Antibody variants against a Streptomyces ATP-binding protein

The target is an ATP-binding protein from Streptomyces.

Target sequence: MSSATAPHRVSAAPSLAVTLENTPEAAAVARDVAGDFLKGLGPPPDRDASDAVVLIVSELVTNAVRHTLTRTCTLSLAAAPGTVTVAVSDASPRPPCERNPDVRGEGGGFGWPMVRRLAVSTSVETSAQGKTVTAVVAREGRRSA

Starting antibody Fv, with each chain numbered sequentially: VH: QVQLQESGPGLVKPSETLSLTCTVSGFPIGTRSWHWVRQAPGKGLEWLGVIFGVELTQYNTPFTSRLTISVDTSKNQFSLKLSSVTAADTAVYYCARTRNGELVHWGQGTLVTVSS VL: EIVLTQSPDFQSVTPKEKVTITCRASQSVGDNVHWYQQKPDQSPKLLIKHASELESGIPSRFSGSGSGTDFTLTINSLEAEDAATYYCQQGYTYPFTFGQGTKLEIK

In silico complex, binder last:
Amino acid sequence: MSSATAPHRVSAAPSLAVTLENTPEAAAVARDVAGDFLKGLGPPPDRDASDAVVLIVSELVTNAVRHTLTRTCTLSLAAAPGTVTVAVSDASPRPPCERNPDVRGEGGGFGWPMVRRLAVSTSVETSAQGKTVTAVVAREGRRSA
Amino acid sequence: QVQLQESGPGLVKPSETLSLTCTVSGFPIGTRSWHWVRQAPGKGLEWLGVIFGVELTQYNTPFTSRLTISVDTSKNQFSLKLSSVTAADTAVYYCARTRNGELVHWGQGTLVTVSS
Amino acid sequence: EIVLTQSPDFQSVTPKEKVTITCRASQSVGDNVHWYQQKPDQSPKLLIKHASELESGIPSRFSGSGSGTDFTLTINSLEAEDAATYYCQQGYTYPFTFGQGTKLEIK
């Protein structure tokens, strides 16, 4: 396993995208999907990295559900050598200016400082079609080393 | 409360395709992960595969070329197709749901016999 | 893949006695071991999840312990209805795997 990147599966970079209904259960559903995604990686990220991914998924989905203007949001997960990327998108008919909070920590970011601490990078992209919040997590995790 | 029920033919001829459906009630199938597990007569449990998300599957290695798992969200069902069956595929087939790695809800199981 | 080895394969026990079944994983799985009871002609039933958490509706005489590679299912004060086959399962990574089973019979 450690000597090969994807030895027993031909897929080079597993990914998924799921549409979540904006309900009180959305974060719990998202955590379950993320957990199963991680279990399918060969190998799974270490425990700290896996916990970080699940926690980030939970925070980003919770934030999207609270702030989206539509019935659904989209969770995307993608694995690459050394990283797992979490992205949560919502859609709105509103102009980007009304939905362009580039500083999520200004009274609006619920758990955002934790996401920024756990991820190696974060970004927020906005357009006329909606907003995407992305966090990249290292597969080896933030080790104390 | 979540209930799972397997259905399909109990007898399949060698070389044909075994096809089963699991009907889920009390929980929407578009979320969580959904598994097939089998048990040959007098033997232990063997995990076959899982479907989760919209289309992501993982199959146990011996089955990767013969197994297909799919979901029909409109009917709240997921299905198993196992091609090119032999007598070694005779087993009780279970569908099951996980929450976080544990198989918390199981169907009643259905015996499929592969015989001429 | 992760191999789970149960011990013993079979045990004949007297009612009211304490029973211990072990499960060893070929590599660390954290607390991601789950235990099932299967009676003849029935589907498996979840007893213990995540090594030590008792599933709702399961009698308190069942308990579990362990982490990493070594796990134990304990039945305190065995009852007649506990005659069954017991399986451990790891839910850490796909493919999920099961132990070979431990069959308990009542003397």
């Amino acid at each position: 396993m450690s000597s090969a990147t994807a030895p027993h599966r031909v897929s080079a970079a597993p990914s998924l995208a799921v549409t979540l209904e904006n309900t009180p259960e959305a974060a719990a559903v998202a955590r379950d999907v993320a957990g199963d995604f991680l279990k399918g990686l060969g190998p799974p990220p270490d425990r700290d990295a896996s916990d970080a991914v699940v926690l980030i998924v939970s925070e980003l989905v919770t934030n999207a559900v609270r702030h989206t203007l539509t019935r659904t949001c989209t969770l995307s997960l993608a694995a690459a050598p050394g990283t797992v990327t979490v992205a949560v998108s919502d859609a709105s008919p509103r102009p980007p200016c009304e939905r362009n909070p580039d500083v999520r920590g200004e009274g609006g970011g619920f758990g955002w400082p934790m996401v920024r601490r756990l991820a190696v990078s974060t970004s927020v992209e906005t357009s006329a079609q909606g907003k995407t919040v992305t966090a990249v997590v290292a597969r080896e995790g933030r080790r104390s080393a | 409360q979540v209930q799972l029920q397997e259905s399909g033919p109990g007898l399949v001829k060698p070389s044909e395709t075994l096809s089963l459906t699991c009907t889920v009630s009390g929980f929407p199938i578009g979320t969580r992960s959904w598994h097939w597990v089998r048990q040959a007569p007098g033997k232990g449990l063997e995990w076959l595969g899982v479907i989760f998300g919209v289309e992501l599957t993982q199959y146990n290695t011996p089955f990767t070329s013969r197994l297909t798992i799919s979901v029909d969200t409109s009917k709240n069902q997921f299905s198993l197709k196992l091609s090119s069956v032999t007598a070694a595929d005779t087993a009780v087939y279970y569908c099951a749901r996980t929450r976080n790695g544990e198989l918390v809800h199981w169907g009643q199981g259905t015996l499929v016999t592969v015989s001429s | 893949e992760i191999v789970l080895t149960q011990s013993p394969d079979f045990q004949s026990v007297t009612p009211k006695e304490k029973v211990t079944i072990t499960c060893r994983a070929s590599q660390s799985v954290g607390d991601n071991v789950h235990w099932y009871q299967q009676k003849p002609d029935q589907s498996p039933k979840l007893l213990i999840k995540h090594a030590s958490e008792l599933e709702s509706g399961i009698p308190s005489r069942f308990s579990g312990s362990g982490s990493g590679t070594d796990f134990t299912l304990t039945i305190n004060s065995l009852e007649a209805e506990d005659a069954a086959t017991y399986y451990c399962q790891q839910g850490y990574t796909y493919p999920f795997t099961f132990g070979q089973g431990t069959k308990l019979e009542i003397k």

Every structure and outcome described here comes from a predictive model, and none has been measured.

Trial 1 is H:T98Y in CDR-H3 (H: and L: mark the antibody's heavy and light chains, and target residues have no prefix). The variant ranks far lower than the starting design, which stays as the baseline, the best design so far. The threonine only grazes D36, and with tyrosine the model cannot place the antibody reliably. A large ring probably has no room so close to the target's helix.

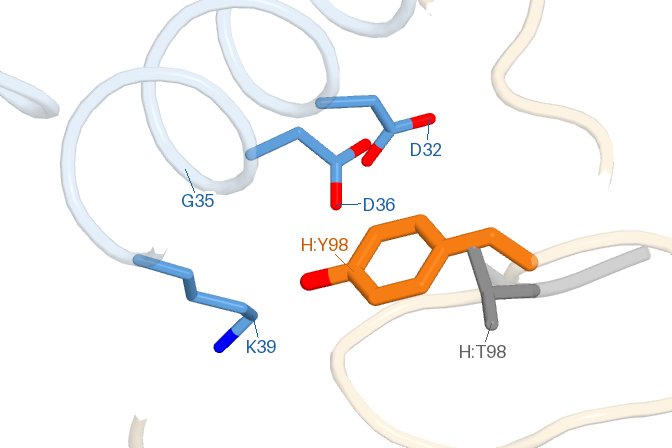
H:T98Y laid onto the earlier pose, with the old side chain in gray, the new one in orange and target residues D32, G35, D36 and K39 in blue. Throughout, dashed lines are the polar contacts of just the one model drawn; some don't hold up in repeat predictions, and the text doesn't count them.

Trial 2, H:Q58K in CDR-H2, is predicted to be very damaging. The glutamine lies against R9 and hydrogen bonds to both that residue and the backbone of G40. Lysine leaves no dependable model of the complex. One plausible reason is that its side chain cannot accept a hydrogen bond and brings a positive charge next to an arginine.

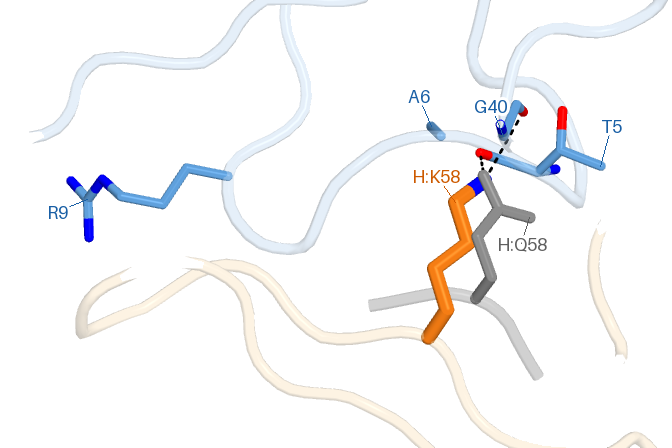
H:Q58K with target residues T5, A6, R9 and G40.

Trial 3 makes H:S33N in CDR-H1, and the result is much less likely to bind, by the model. The serine hydroxyl hydrogen bonds to D36. Asparagine is also polar, but its longer amide may not fit the same space. The variant's position on the target is too uncertain to confirm this.

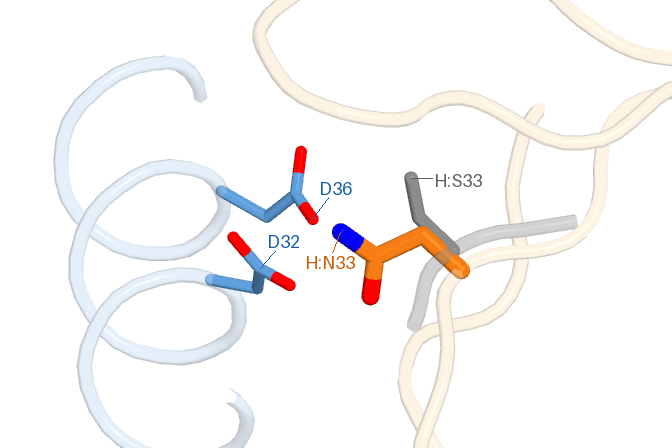
H:S33N laid onto the earlier pose, with target residues D32 and D36.

In trial 4, L:Y94L in CDR-L3 is expected to hurt badly. The tyrosine hydrogen bonds to D36 and rests on K39 and G40, while its backbone pairs with that of K39. With leucine, no convincing binding arrangement emerges. A shorter, wholly nonpolar side chain may be a poor match for this charged stretch of helix.

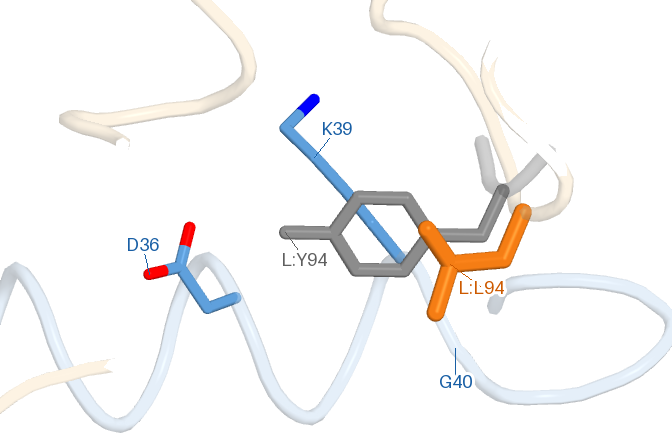
L:Y94L with target residues D36, K39 and G40.

Trial 5 is H:F52L in CDR-H2. It ranks higher and becomes the baseline. Leucine touches the same residues as phenylalanine, L16, D36 and F37, so the hydrophobic patch between strand and helix stays covered. The antibody shifts, however: H:T31 moves from V29 to L20, H:R32 comes to lie against V29, and L:Y94 loses its hydrogen bond to D36. The smaller side chain may let the antibody as a whole settle more comfortably, even at the cost of a polar contact.

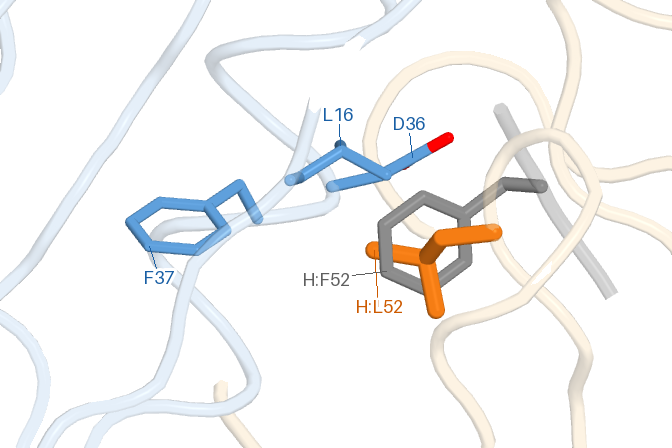
H:F52L with target residues L16, D36 and F37.

Trial 6 adds H:Y59D in CDR-H2, giving what is expected to be a weaker binder, and the mutation is dropped. In the baseline, the tyrosine leans against R9. Aspartate forms a salt bridge with it instead, while H:E55 gains contact with L16 and H:T31 leaves L20. Pairing opposite charges looks attractive, but both must shed water to meet, and the bridge may not repay the loss of the ring's packing.

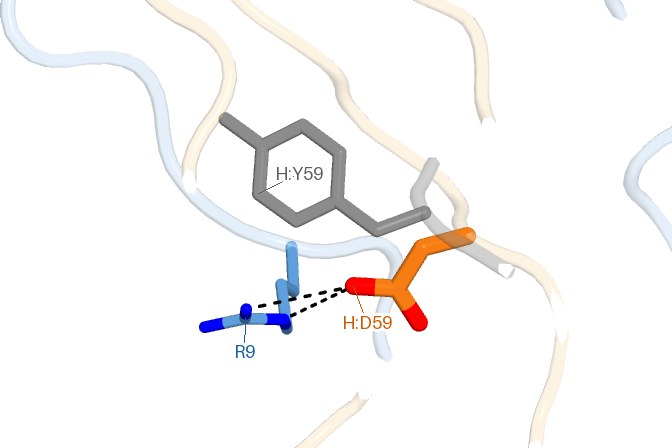
H:Y59D with target residue R9.

Trial 7, H:G53D in CDR-H2, ranks far below the baseline. The glycine just brushes V18, and the aspartate variant has no trustworthy placement on the target. A charged side chain probably crowds the hydrophobic residues of this strand. The loop may also depend on a backbone shape that glycine adopts more easily than other residues.

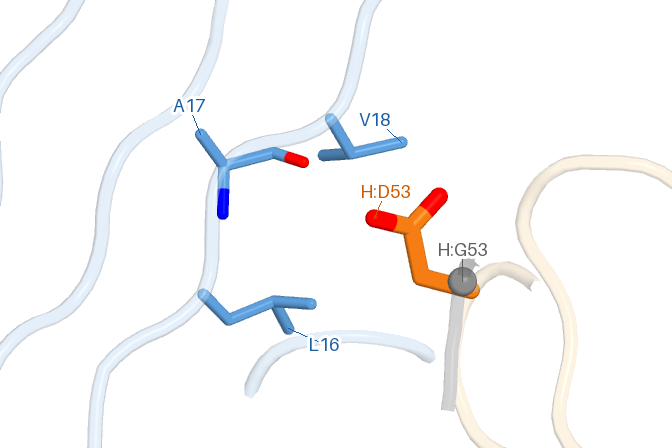
H:G53D with target residues L16, A17 and V18.

Trial 8 introduces L:Y94Q in CDR-L3. It is predicted to be tolerated, ranking about level with the baseline, which keeps its tyrosine. Glutamine preserves both the backbone hydrogen bond with K39 and the packing against K39 and G40. In this background, a long polar side chain appears able to stand in for the aromatic ring.

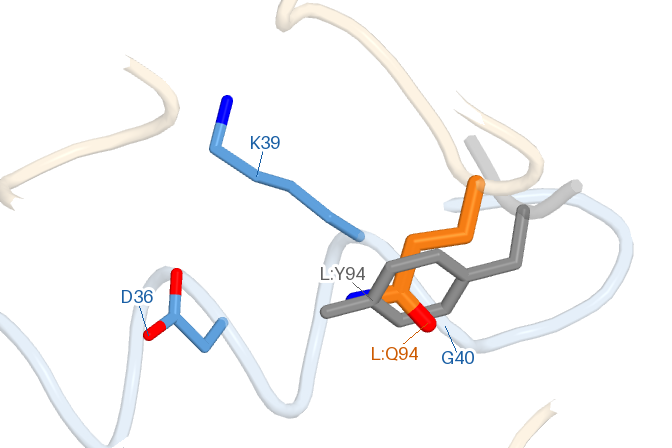
L:Y94Q with target residues D36, K39 and G40.

In trial 9, H:G101A in CDR-H3 is expected to hurt and is not kept. The glycine makes only glancing contact with D36 and K39. Alanine's methyl group presses against K39, but H:T31 loses its contact with L20. Even this small addition may nudge the antibody out of position, so a new local contact need not mean a better interface.

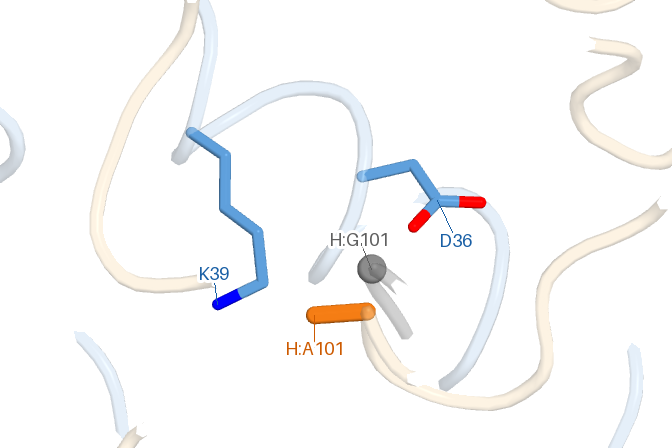
H:G101A with target residues D36 and K39.

Trial 10 is H:T98S in CDR-H3. The variant is expected to be a stronger binder, and the mutation joins H:F52L in the baseline. Where threonine hardly reaches D36, serine hydrogen bonds to it. The backbone of H:N100 now bonds to D36 as well, and L:Y94 bonds to the backbone of that same residue. Removing the methyl group plausibly frees the hydroxyl to turn toward the aspartate and lets the loop draw closer. Tight space would also account for the result with tyrosine in trial 1.

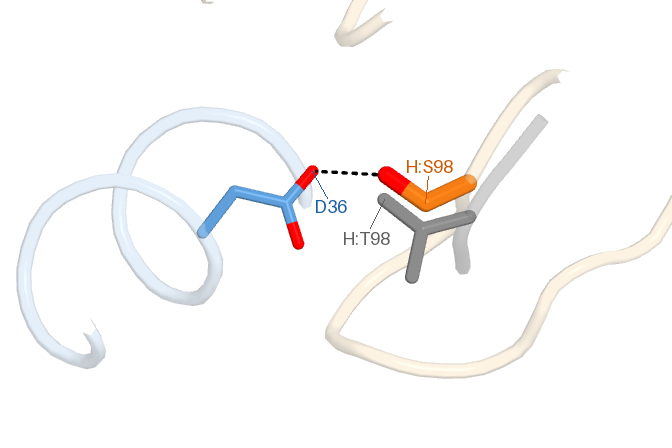
H:T98S with target residue D36.

Trial 11 applies L:Y94L in CDR-L3 to the updated baseline. It ranks lower, though less severely than in trial 4, and tyrosine stays. Leucine keeps the backbone pairing with K39 and the contact with G40, which H:Q58 now also lies against. It gives up the hydrogen bond to the D36 backbone and the packing on K39. Since glutamine retains that packing and is tolerated in trial 8, reach along K39 and a polar tip may be what leucine lacks.

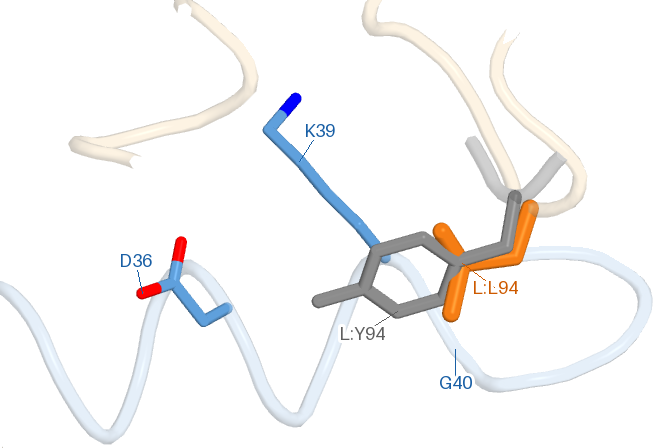
L:Y94L with target residues D36, K39 and G40.

With L:T93H in CDR-L3, trial 12 gives a design that the model finds less likely to bind, so it is set aside. Histidine, like threonine, hydrogen bonds to the K39 backbone and touches P44. The losses come elsewhere, as H:N100 and L:Y94 both give up their hydrogen bonds to D36. The bulkier residue seems to keep its own contacts while unsettling the network around the aspartate.

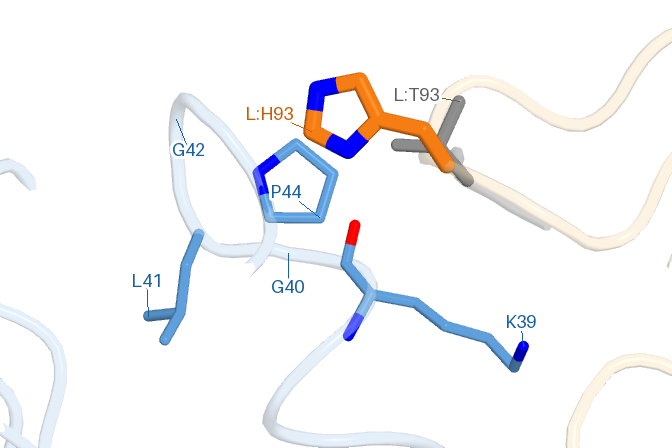
L:T93H with target residues K39, G40, L41, G42 and P44.

Trial 13, L:Y92E in CDR-L3, is predicted to be severely damaging. The tyrosine sits against P44, a favorable kind of pairing between an aromatic ring and proline. Glutamate loses this and only skims K39, forming no salt bridge despite the opposite charge. Next door, L:T93 loses its hold on K39 and P44, and L:Y94 no longer bonds to the D36 backbone. The ring may therefore help seat the whole loop.

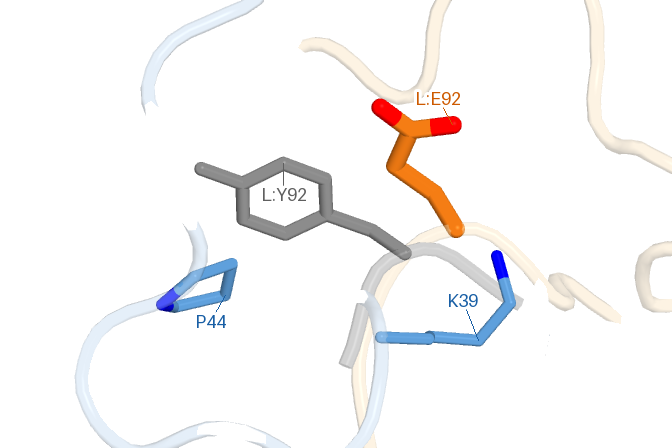
L:Y92E with target residues K39 and P44.

Trial 14 makes H:Q58Y in CDR-H2. This mutation is expected to help and is carried into the baseline. By this stage, the glutamine's contact is a hydrogen bond to the G40 backbone, without its earlier hold on R9. Tyrosine keeps the bond and also packs against G40, while H:L56 gains contact with P14. Glycine leaves the backbone exposed, which probably suits a flat ring bearing a hydroxyl. Because a larger residue fits here, the trouble with lysine in trial 2 is more likely charge or bonding geometry than size, although the backgrounds differ.

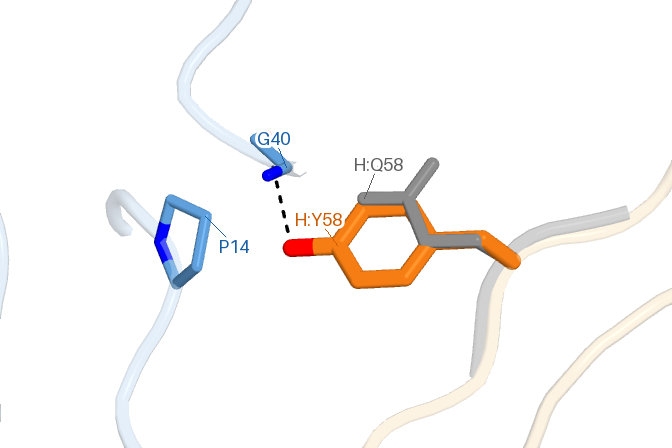
H:Q58Y with target residues P14 and G40.

Trial 15 is L:Y92F in CDR-L3. It ranks about the same, and the baseline is unchanged. Phenylalanine rests on P44 just as tyrosine does. Read alongside trial 13, this suggests that the ring matters and the hydroxyl contributes little.

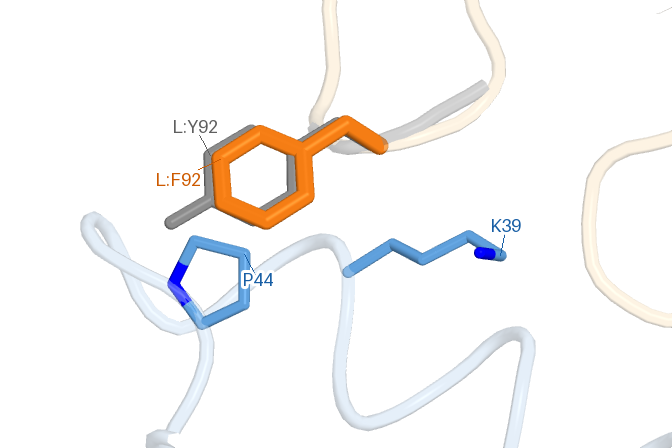
L:Y92F with target residues K39 and P44.

The best design overall carries H:F52L/H:Q58Y/H:T98S, with the light chain unaltered. It ranks far higher than the starting design, and the model is confident in its interface.

Final sequence: VH: QVQLQESGPGLVKPSETLSLTCTVSGFPIGTRSWHWVRQAPGKGLEWLGVILGVELTYYNTPFTSRLTISVDTSKNQFSLKLSSVTAADTAVYYCARSRNGELVHWGQGTLVTVSS VL: EIVLTQSPDFQSVTPKEKVTITCRASQSVGDNVHWYQQKPDQSPKLLIKHASELESGIPSRFSGSGSGTDFTLTINSLEAEDAATYYCQQGYTYPFTFGQGTKLEIK

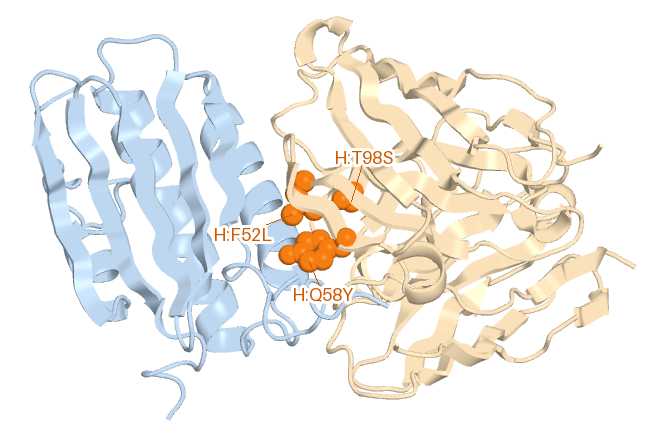
The whole final complex, with the target in pale blue, the antibody in pale orange and the side chains of H:F52L/H:Q58Y/H:T98S as orange spheres.

The predictions favor a binder that surrounds D36, on the target's helix, with small residues able to hydrogen bond. H:S33 and H:S98 supply hydroxyls, and H:N100 and H:G101 bond through their backbones. Earlier along the helix, H:R32 lies against V29 and H:R99 against D32. The neighboring hydrophobic patch suits medium-sized aliphatic side chains, with H:L52 and H:L56 covering L16 and F37, and H:L56 extending to P14.

At the end of the helix, the model favors hydrogen bonds to the target's backbone combined with close packing. Tyrosine at H:58 does both at G40, while L:G91, L:T93, L:Y94 and L:F96 gather around K39. Position L:94 does best with a long side chain that has a polar tip, either tyrosine or glutamine. Position L:93 prefers compact threonine to histidine, and L:92 calls for an aromatic ring against P44.

The changes to avoid, by these predictions, are added bulk at H:33, H:98 or H:101, leucine at L:94, and aspartate in place of H:G53. New charges at H:58, H:59 and L:92 also rank lower, even where an opposite charge is nearby. Across these variants, the model favors a close fit and neutral hydrogen bond partners over added charge.